# Substitutions in a minibinder against a Cellulomonas uda repressor-like protein

The surface this binder covered was mostly helical, a spread of alanine, valine and leucine side chains interspersed with polar and charged ones and bordered by loops. It belonged to the tetracyclin repressor-like C-terminal domain-containing protein of Cellulomonas uda.

Target sequence: MTRARLDVASVTAWWRVFLTKPGHVDQLDAIGGPRRAHRLADQIRVVAVNAEGPTAATQLRAAGEALLVSAWLRATRRGAPGGAPTPPVGFDVAVTALAGLYLIDEAFRLIAEGSTRDTS

Starting minibinder, 92 residues: KNKKKRKAMKEVLDEMKKQLKDMKEHAPKDKELQKEISIAENEVDQAEDKLKKLDKGGDDDDDDINKLLKIINKLIFKVWLLNQKVKKKNFQ

Modelled complex:
Amino acid sequence: MTRARLDVASVTAWWRVFLTKPGHVDQLDAIGGPRRAHRLADQIRVVAVNAEGPTAATQLRAAGEALLVSAWLRATRRGAPGGAPTPPVGFDVAVTALAGLYLIDEAFRLIAEGSTRDTS
Amino acid sequence: KNKKKRKAMKEVLDEMKKQLKDMKEHAPKDKELQKEISIAENEVDQAEDKLKKLDKGGDDDDDDINKLLKIINKLIFKVWLLNQKVKKKNFQ
């Protein structure tokens, strides 16, 4: 593709790779990352499912994509003067991305449940 | 109930403020985009002020809480759209 456009699928794939690298998993665990990400996702879920409008799945997906894109922008920021890398700033940002993945996974789970369990 | 919703609204507003700050840092050269980001920042600040009034006045009725939830949910979509615009600008 000759257009230099990054889409959400590419950002999502990048985060899934980043979050599963061996050293990154350990560092994320060290800052309580999964627990922090779950808490952030739950707060967004409360807002999204209590809003009037389209299905909760649509709201959760939009919120999750926003978190992934925002985290990507932060992780790829320019700003290290003189070529010295900053410490891995991505782990606080990685918590945001992990919350985004949790929301997207929940959105797809709700879609699948609605398709297969319409007897409730 | 309303305490859980107020906590969630506060956390979401705090996250949106972080995202808008990051957007300003990543899109410093585009005046129109910077205006859109600043407008969104003002809307988030207004929603935050409304939330603080609810906290200081004690629990108001459910309608005030639900109105604010709707405002914040619309801001979620607006911030998402701005993120997409900033991402596109960074990869020109």
């Amino acid at each position: 593709m000759t257009r230099a456009r990054l889409d959400v699928a590419s950002v999502t794939a990048w985060w899934r790779v980043f979050l599963t690298k061996p050293g990154h998993v350990d560092q994320l665990d060290a800052i309580g990352g999964p627990r922090r990400a779950h808490r952030l996702a739950d707060q967004i879920r409360v807002v999204a499912v209590n809003a009037e409008g389209p299905t909760a799945a649509t709201q959760l997906r939009a919120a999750g994509e926003a978190l992934l894109v925002s985290a990507w922008l932060r992780a790829t920021r320019r700003g290290a003067p003189g070529g010295a890398p900053t410490p891995p700033v991505g782990f606080d940002v990685a918590v945001t991305a992990l919350a985004g993945l949790y929301l997207i996974d929940e959105a797809f789970r709700l879609i699948a449940e609605g398709s297969t369990r319409d007897t409730s | 109930k309303n305490k859980k919703k107020r906590k969630a609204m506060k956390e979401v507003l705090d996250e949106m403020k972080k995202q808008l700050k990051d957007m300003k840092e990543h899109a410093p050269k585009d005046k129109e985009l910077q205006k859109e980001i600043s407008i969104a920042e003002n809307e988030v600040d207004q929603a935050e002020d409304k939330l603080k009034k609810l906290d200081k006045g004690g629990d108001d009725d459910d309608d005030d809480i639900n109105k604010l939830l709707k405002i914040i949910n619309k801001l979620i979509f607006k911030v998402w759209l701005l993120n997409q615009k900033v991402k596109k600008k960074n990869f020109q």

Nothing here was measured in an experiment; all structures and binding effects were computational predictions. Each mutant was made from the best design so far, called the reference, and compared with it. The first reference was the starting design, which could not be placed reliably on the target.

## p.Gln19Tyr

Binder Gln19, in helix 1, had no assignable partners and was replaced by a larger, aromatic tyrosine. The mutant underperformed in silico. Its placement was also uncertain, so contacts could not explain the loss.

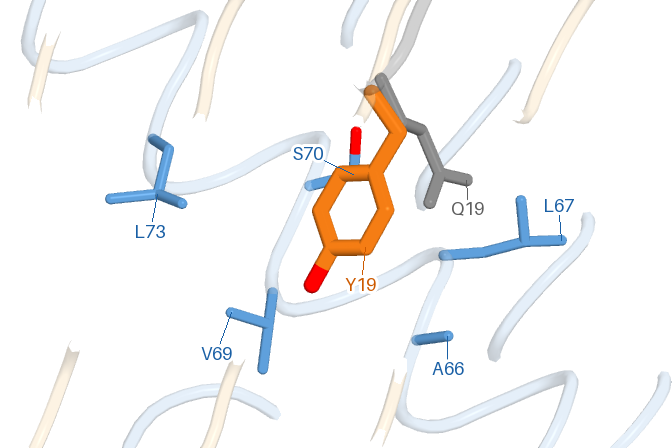
Binder p.Gln19Tyr, with the old side chain gray, the new one orange, and target residues including Ala66, Ser70 and Leu73 blue. The close-ups each come from a single predicted structure, whose polar contacts are dashed; the text counts only contacts that most of the models share.

## p.Ala8Pro

Proline replaced binder Ala8, another helix 1 residue with undefined contacts. Predicted affinity fell, and no dependable pose emerged. Proline lacks the backbone NH used in helical hydrogen bonds, so it may have disturbed the helix.

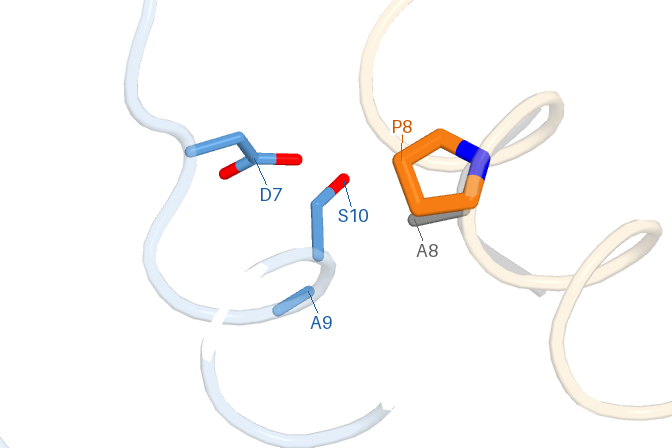
Binder p.Ala8Pro with target Asp7, Ala9 and Ser10, the old binder laid onto the new pose.

## p.Gln19Arg

This substitution gave binder position 19, still without known partners, a long, positively charged arginine. The calculation disfavored it. With the complex unresolved, the effect could not be traced to any target residue.

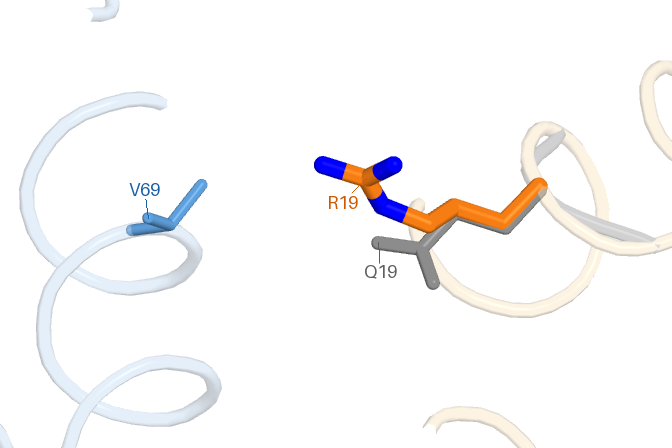
Binder p.Gln19Arg with target Val69, the old binder superposed on the new pose.

## p.Ala8Val

Binder Ala8, its contacts unknown, became valine. The mutant came out behind in the prediction and had no reliable placement. Valine branches next to the backbone and suits helices less well than alanine, which may have contributed.

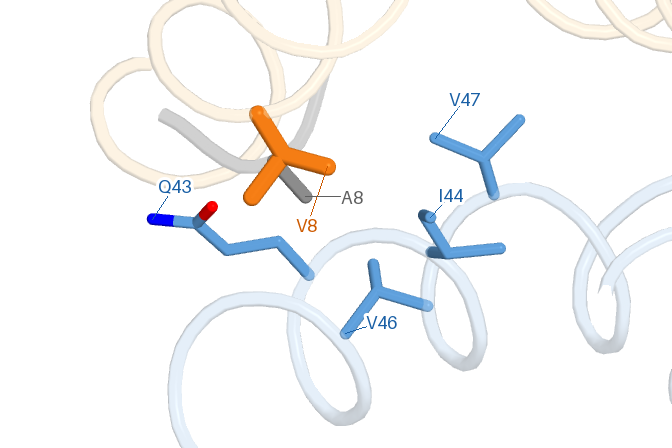
Binder p.Ala8Val beside target Gln43, Ile44, Val46 and Val47.

## p.Met9Gln

Binder Met9, in helix 1, had no established contacts when it was exchanged for glutamine, similar in length but polar. By the model, the mutant was less likely to bind. The pose remained doubtful, so lost hydrophobic packing was only a possible cause.

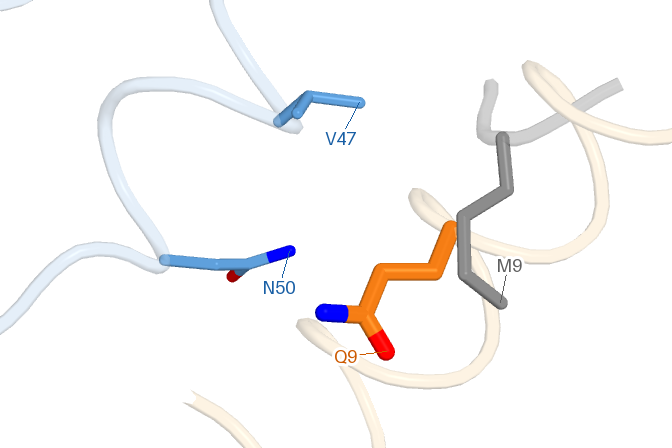
Binder p.Met9Gln beside target Val47 and Asn50.

## p.Glu15Ala

Alanine removed the charge and most of the length of binder Glu15, in helix 1, whose partners were undetermined. Predicted affinity dropped. No trustworthy complex resulted, but alanine is a good helix former, which suggested that the missing side chain was to blame.

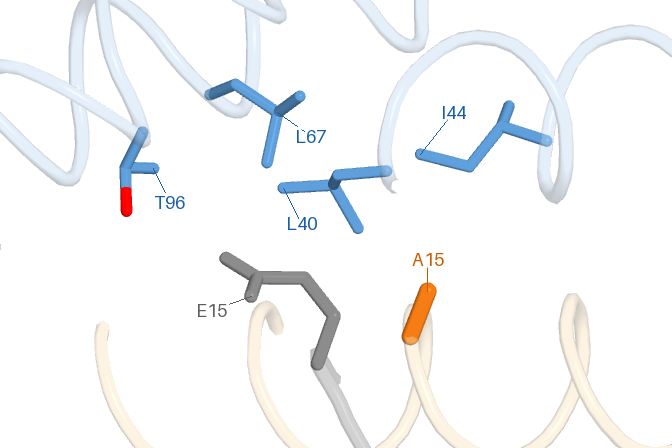
Binder p.Glu15Ala with target Leu40, Ile44, Leu67 and Thr96.

## p.Gln19Lys

A flexible, positively charged lysine replaced binder Gln19, again with no known contacts to go on. It was disfavored by the calculation, and the placement stayed uncertain. Tyrosine, arginine and lysine all reach farther than glutamine, so limited room was one conceivable explanation for all three.

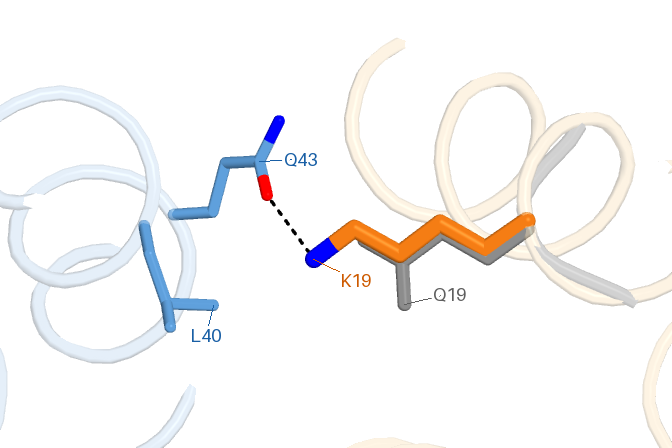
Binder p.Gln19Lys with target Leu40 and Gln43, the old binder laid onto the new pose.

## p.Lys70Glu

This substitution reversed the charge of binder Lys70, in helix 3, which had no defined partner. The mutant underperformed in silico and yielded no convincing pose. Repulsion from an acidic target residue was plausible, although these structures could not establish it.

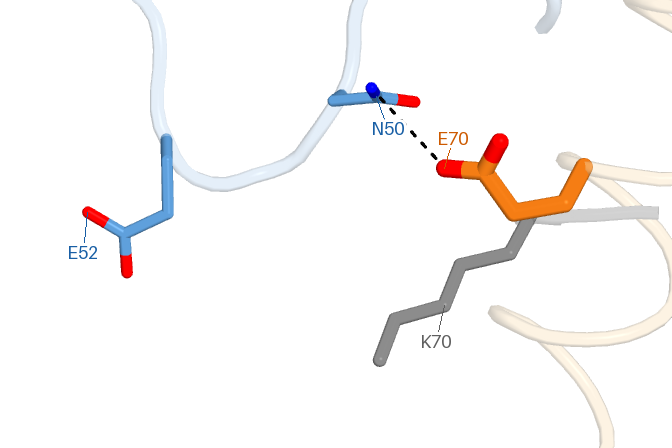
Binder p.Lys70Glu beside target Asn50 and Glu52.

## p.Met23Leu

Binder Met23, in helix 1 and likewise without assigned contacts, became leucine, also hydrophobic but branched and less flexible. Predicted affinity rose, and the mutant became the reference.

The binder now had a defined pose, yet Leu23 only grazed target Leu73. So light a contact seemed insufficient to explain the gain. Leucine may instead have steadied the binder's own helices, helping other residues meet the target.

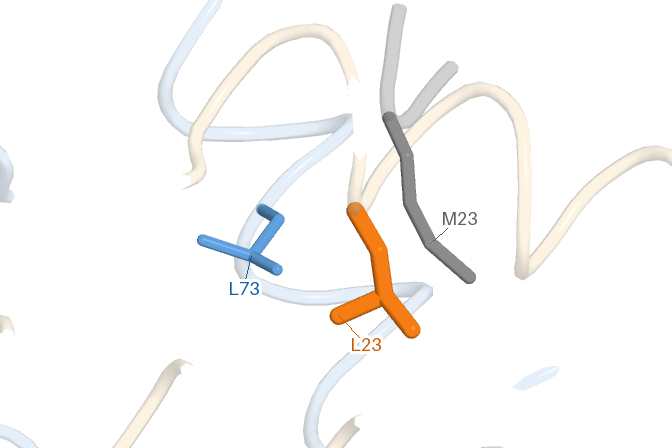
Binder p.Met23Leu beside target Leu73.

## p.Glu25Asp

Binder Glu25, in helix 1, made no persistent contact with the target; aspartate kept its charge on a shorter side chain. The prediction was essentially unchanged, and the substitution was not kept.

Asp25 also stayed clear of the target. Elsewhere, binder Leu69 gained packing against target Ala51, and binder Val86 against target Leu73. Binder His26 lost its packing with target Leu73 and its hydrogen bond to that backbone, while binder Phe77 left target Thr58. These shifts may have roughly cancelled.

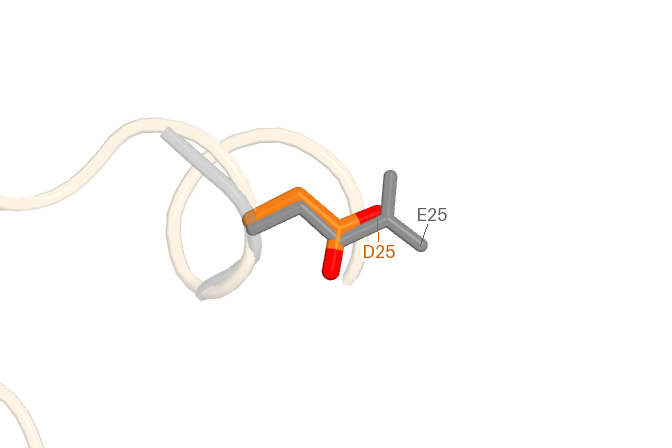
Binder p.Glu25Asp, the old binder laid onto the new pose, with no target residue near enough to draw.

## p.Ala8Val, repeated

Valine again replaced binder Ala8, which in the current reference nestled against target Gln43 and Val46 and hydrogen-bonded to Gln43 through its own backbone. The mutant came out far behind in the prediction.

The defined pose was lost. Helix 1 probably approached the target too closely here to accept extra bulk or a distorted backbone, a reading consistent with the earlier valine and proline results.

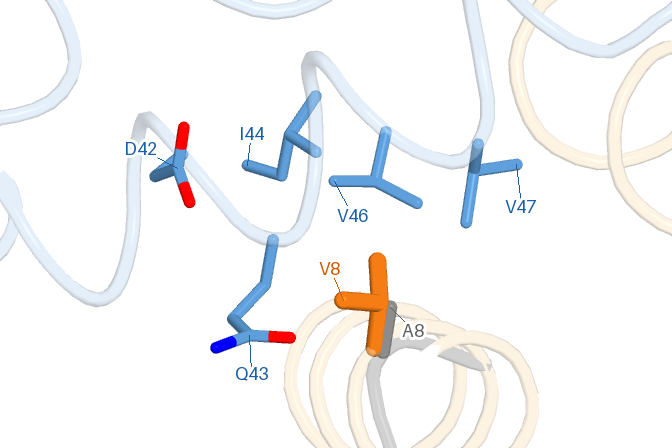
Binder p.Ala8Val laid onto the earlier design's pose, with target residues including Gln43, Val46 and Val47.

## p.Gln84Trp

Binder Gln84, in helix 3, lightly brushed target Val8 and Glu65 before it was changed to tryptophan. The model rated the mutant less likely to bind. It could no longer be positioned reliably, perhaps because the rigid indole ring did not fit where a flexible amide had.

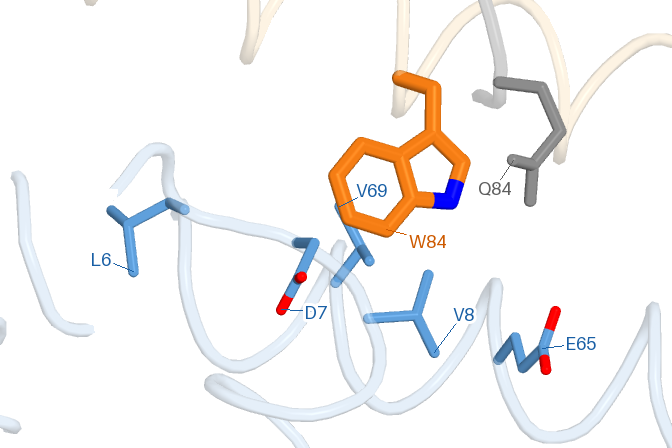
Binder p.Gln84Trp with target residues including Val8, Glu65 and Val69.

## p.Glu15Ser

Binder Glu15 now lay against target Leu67 and formed a salt bridge with target Arg74. It was replaced by a small, neutral serine. Predicted affinity fell sharply.

No dependable pose remained. Serine was probably too short to cover the leucine, and it had no charge to pair with the arginine. Alanine had shared both shortcomings, and serine is also a poorer helix former.

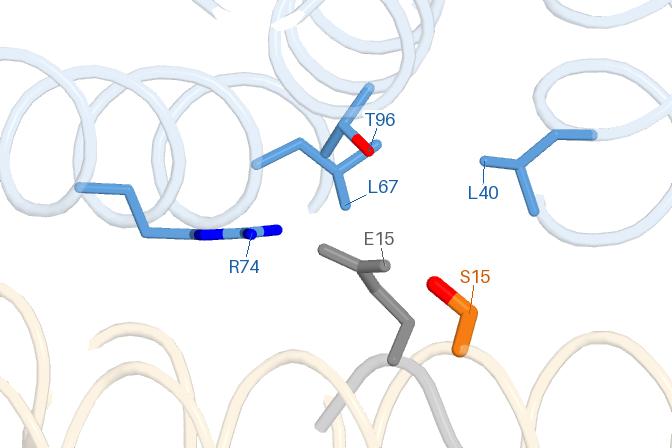
Binder p.Glu15Ser with target Leu40, Leu67, Arg74 and Thr96.

## p.Asn90Ile

Near the end of helix 3, binder Asn90 had no lasting target contact and was exchanged for a hydrophobic isoleucine. The mutant outperformed the reference in silico, so Ile90 was carried forward with Leu23.

Ile90 made only glancing contact with target Leu73. Binder His26 lost its hydrogen bond to that residue's backbone, and binder Phe77 lost its packing against target Thr58 and Gln59. The contacts did not readily explain the gain, though a nonpolar neighbor may have suited the target leucine better than an amide.

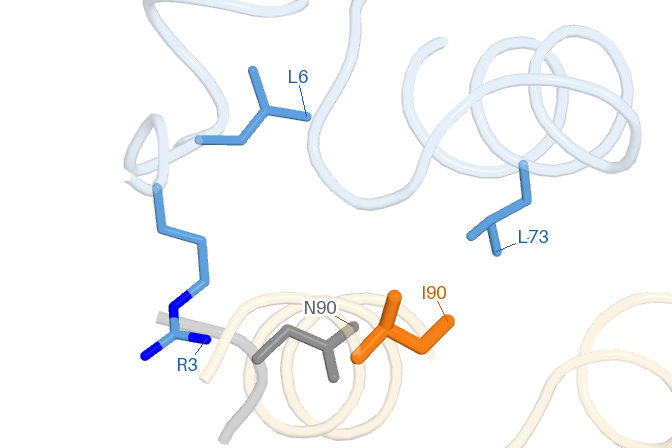
Binder p.Asn90Ile with target Arg3, Leu6 and Leu73.

## p.Leu69Phe

Binder Leu69, in helix 3, rested against target Val47 and Asn50. Phenylalanine kept the position hydrophobic while adding a flat ring. The calculation strongly disfavored the mutant.

Its placement became uncertain. The leucine probably occupied a snug space, where a larger, stiffer side chain would have held the helices apart.

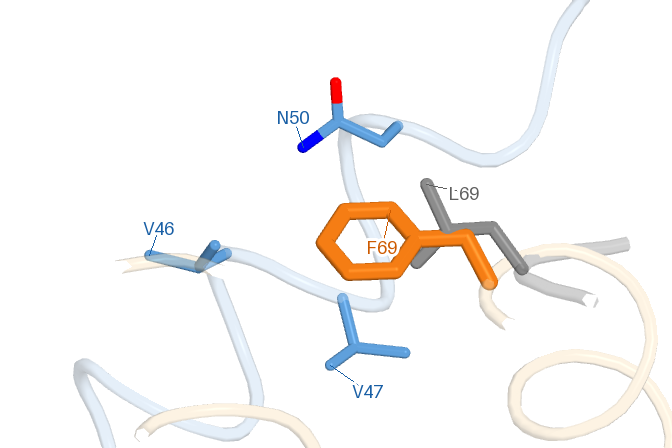
Binder p.Leu69Phe beside target Val46, Val47 and Asn50.

## p.Lys87Leu

Binder Lys87, in helix 3, donated a hydrogen bond to the backbone of target Leu6 and lay along target Asp7 and Val69. Leucine removed both the charge and the donor. Predicted affinity rose greatly, and this mutant became the reference.

Leu87 kept contact with target Asp7 and Val69 and added packing against Leu6, Val8 and Val11. This patch was largely aliphatic, and burying a lysine's charge in such surroundings is costly. Covering it with a branched hydrocarbon likely more than repaid the lost hydrogen bond.

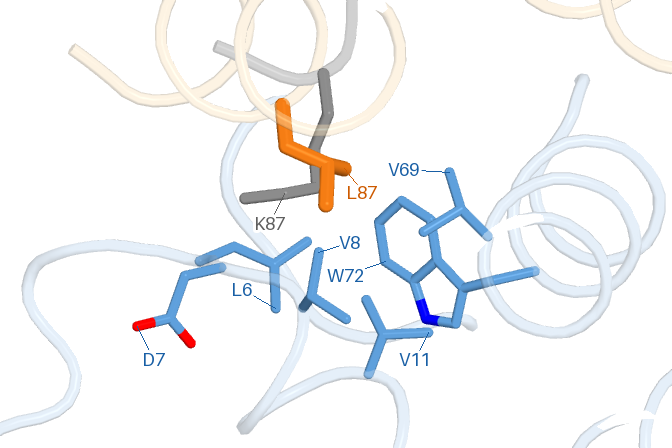
Binder p.Lys87Leu with target Leu6, Asp7, Val8, Val11, Val69 and Trp72.

## p.Val79Leu

Binder Val79, in helix 3, just reached target Ala66 and was lengthened to leucine. The mutant came out about level in the prediction and was not adopted.

Leu79 held no consistent target contact, while binder Glu15 picked up packing against target Leu40. Position 79 appeared to contribute little with either side chain.

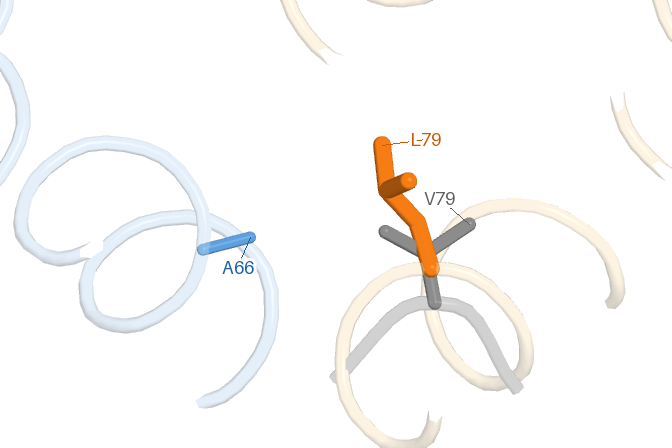
Binder p.Val79Leu beside target Ala66.

## p.Gln92Asn

Binder Gln92, in the C-terminal loop, had no stable partner on the target and was shortened to asparagine. Predicted affinity stayed about the same, and the reference was retained. Asn92 found no partner either, as might be expected of a conservative change at a chain end.

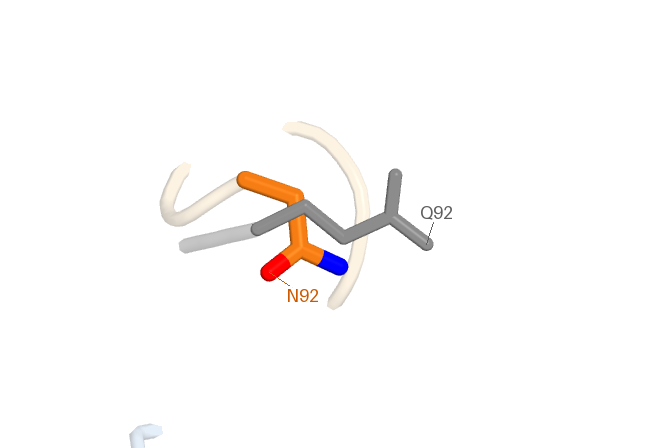
Binder p.Gln92Asn, with no target residue close enough to show.

## The resulting design and the target's preferences

The best design carried p.Met23Leu, p.Asn90Ile and p.Lys87Leu. It came out far ahead of the start in the prediction, with a confidently modelled interface.

Final sequence: KNKKKRKAMKEVLDEMKKQLKDLKEHAPKDKELQKEISIAENEVDQAEDKLKKLDKGGDDDDDDINKLLKIINKLIFKVWLLNQKVLKKIFQ

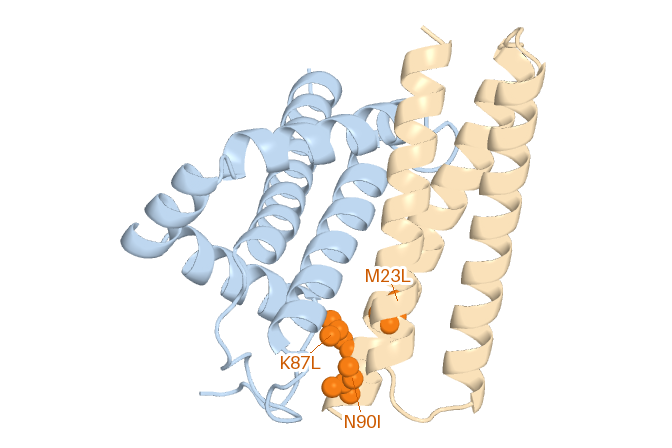
The whole final complex, target pale blue and binder pale orange, with the side chains changed by p.Met23Leu, p.Lys87Leu and p.Asn90Ile as orange spheres.

The predictions favored a binder that laid helices 1 and 3 across the target. Helix 1 did best with a small alanine at position 8 against target Gln43 and Val46, a long glutamate at 15 over target Leu67, and glutamine at 19 against target Ala66 and Ser70. Binder Val12 covered target Ile44 and Val47. In the final complex, binder Asp22 supplied the salt bridge to target Arg74, and binder His26 again hydrogen-bonded to the backbone of target Leu73.

On helix 3, the calculation strongly preferred leucine to lysine at position 87, facing target Leu6, Val8, Val11 and Val69, and leucine to phenylalanine at position 69, facing target Val47. Binder Lys70 paired with target Glu52, which supported keeping a positive charge there. Other contacts were modelled but never tested by substitution: binder Asn73 hydrogen-bonded to target Gln59 and the Val47 backbone, binder Ile76 covered target Ala62 and Ala63, and binder Trp80 hydrogen-bonded to target Glu65.

Overall, the predictions favored medium-sized aliphatic side chains near the target's nonpolar patches, including binder positions 23 and 90 beside target Leu73. They argued against valine or proline at binder position 8, short residues at 15, longer ones at 19, glutamine at 9, an acid at 70, and bulky aromatic rings at 69 or 84.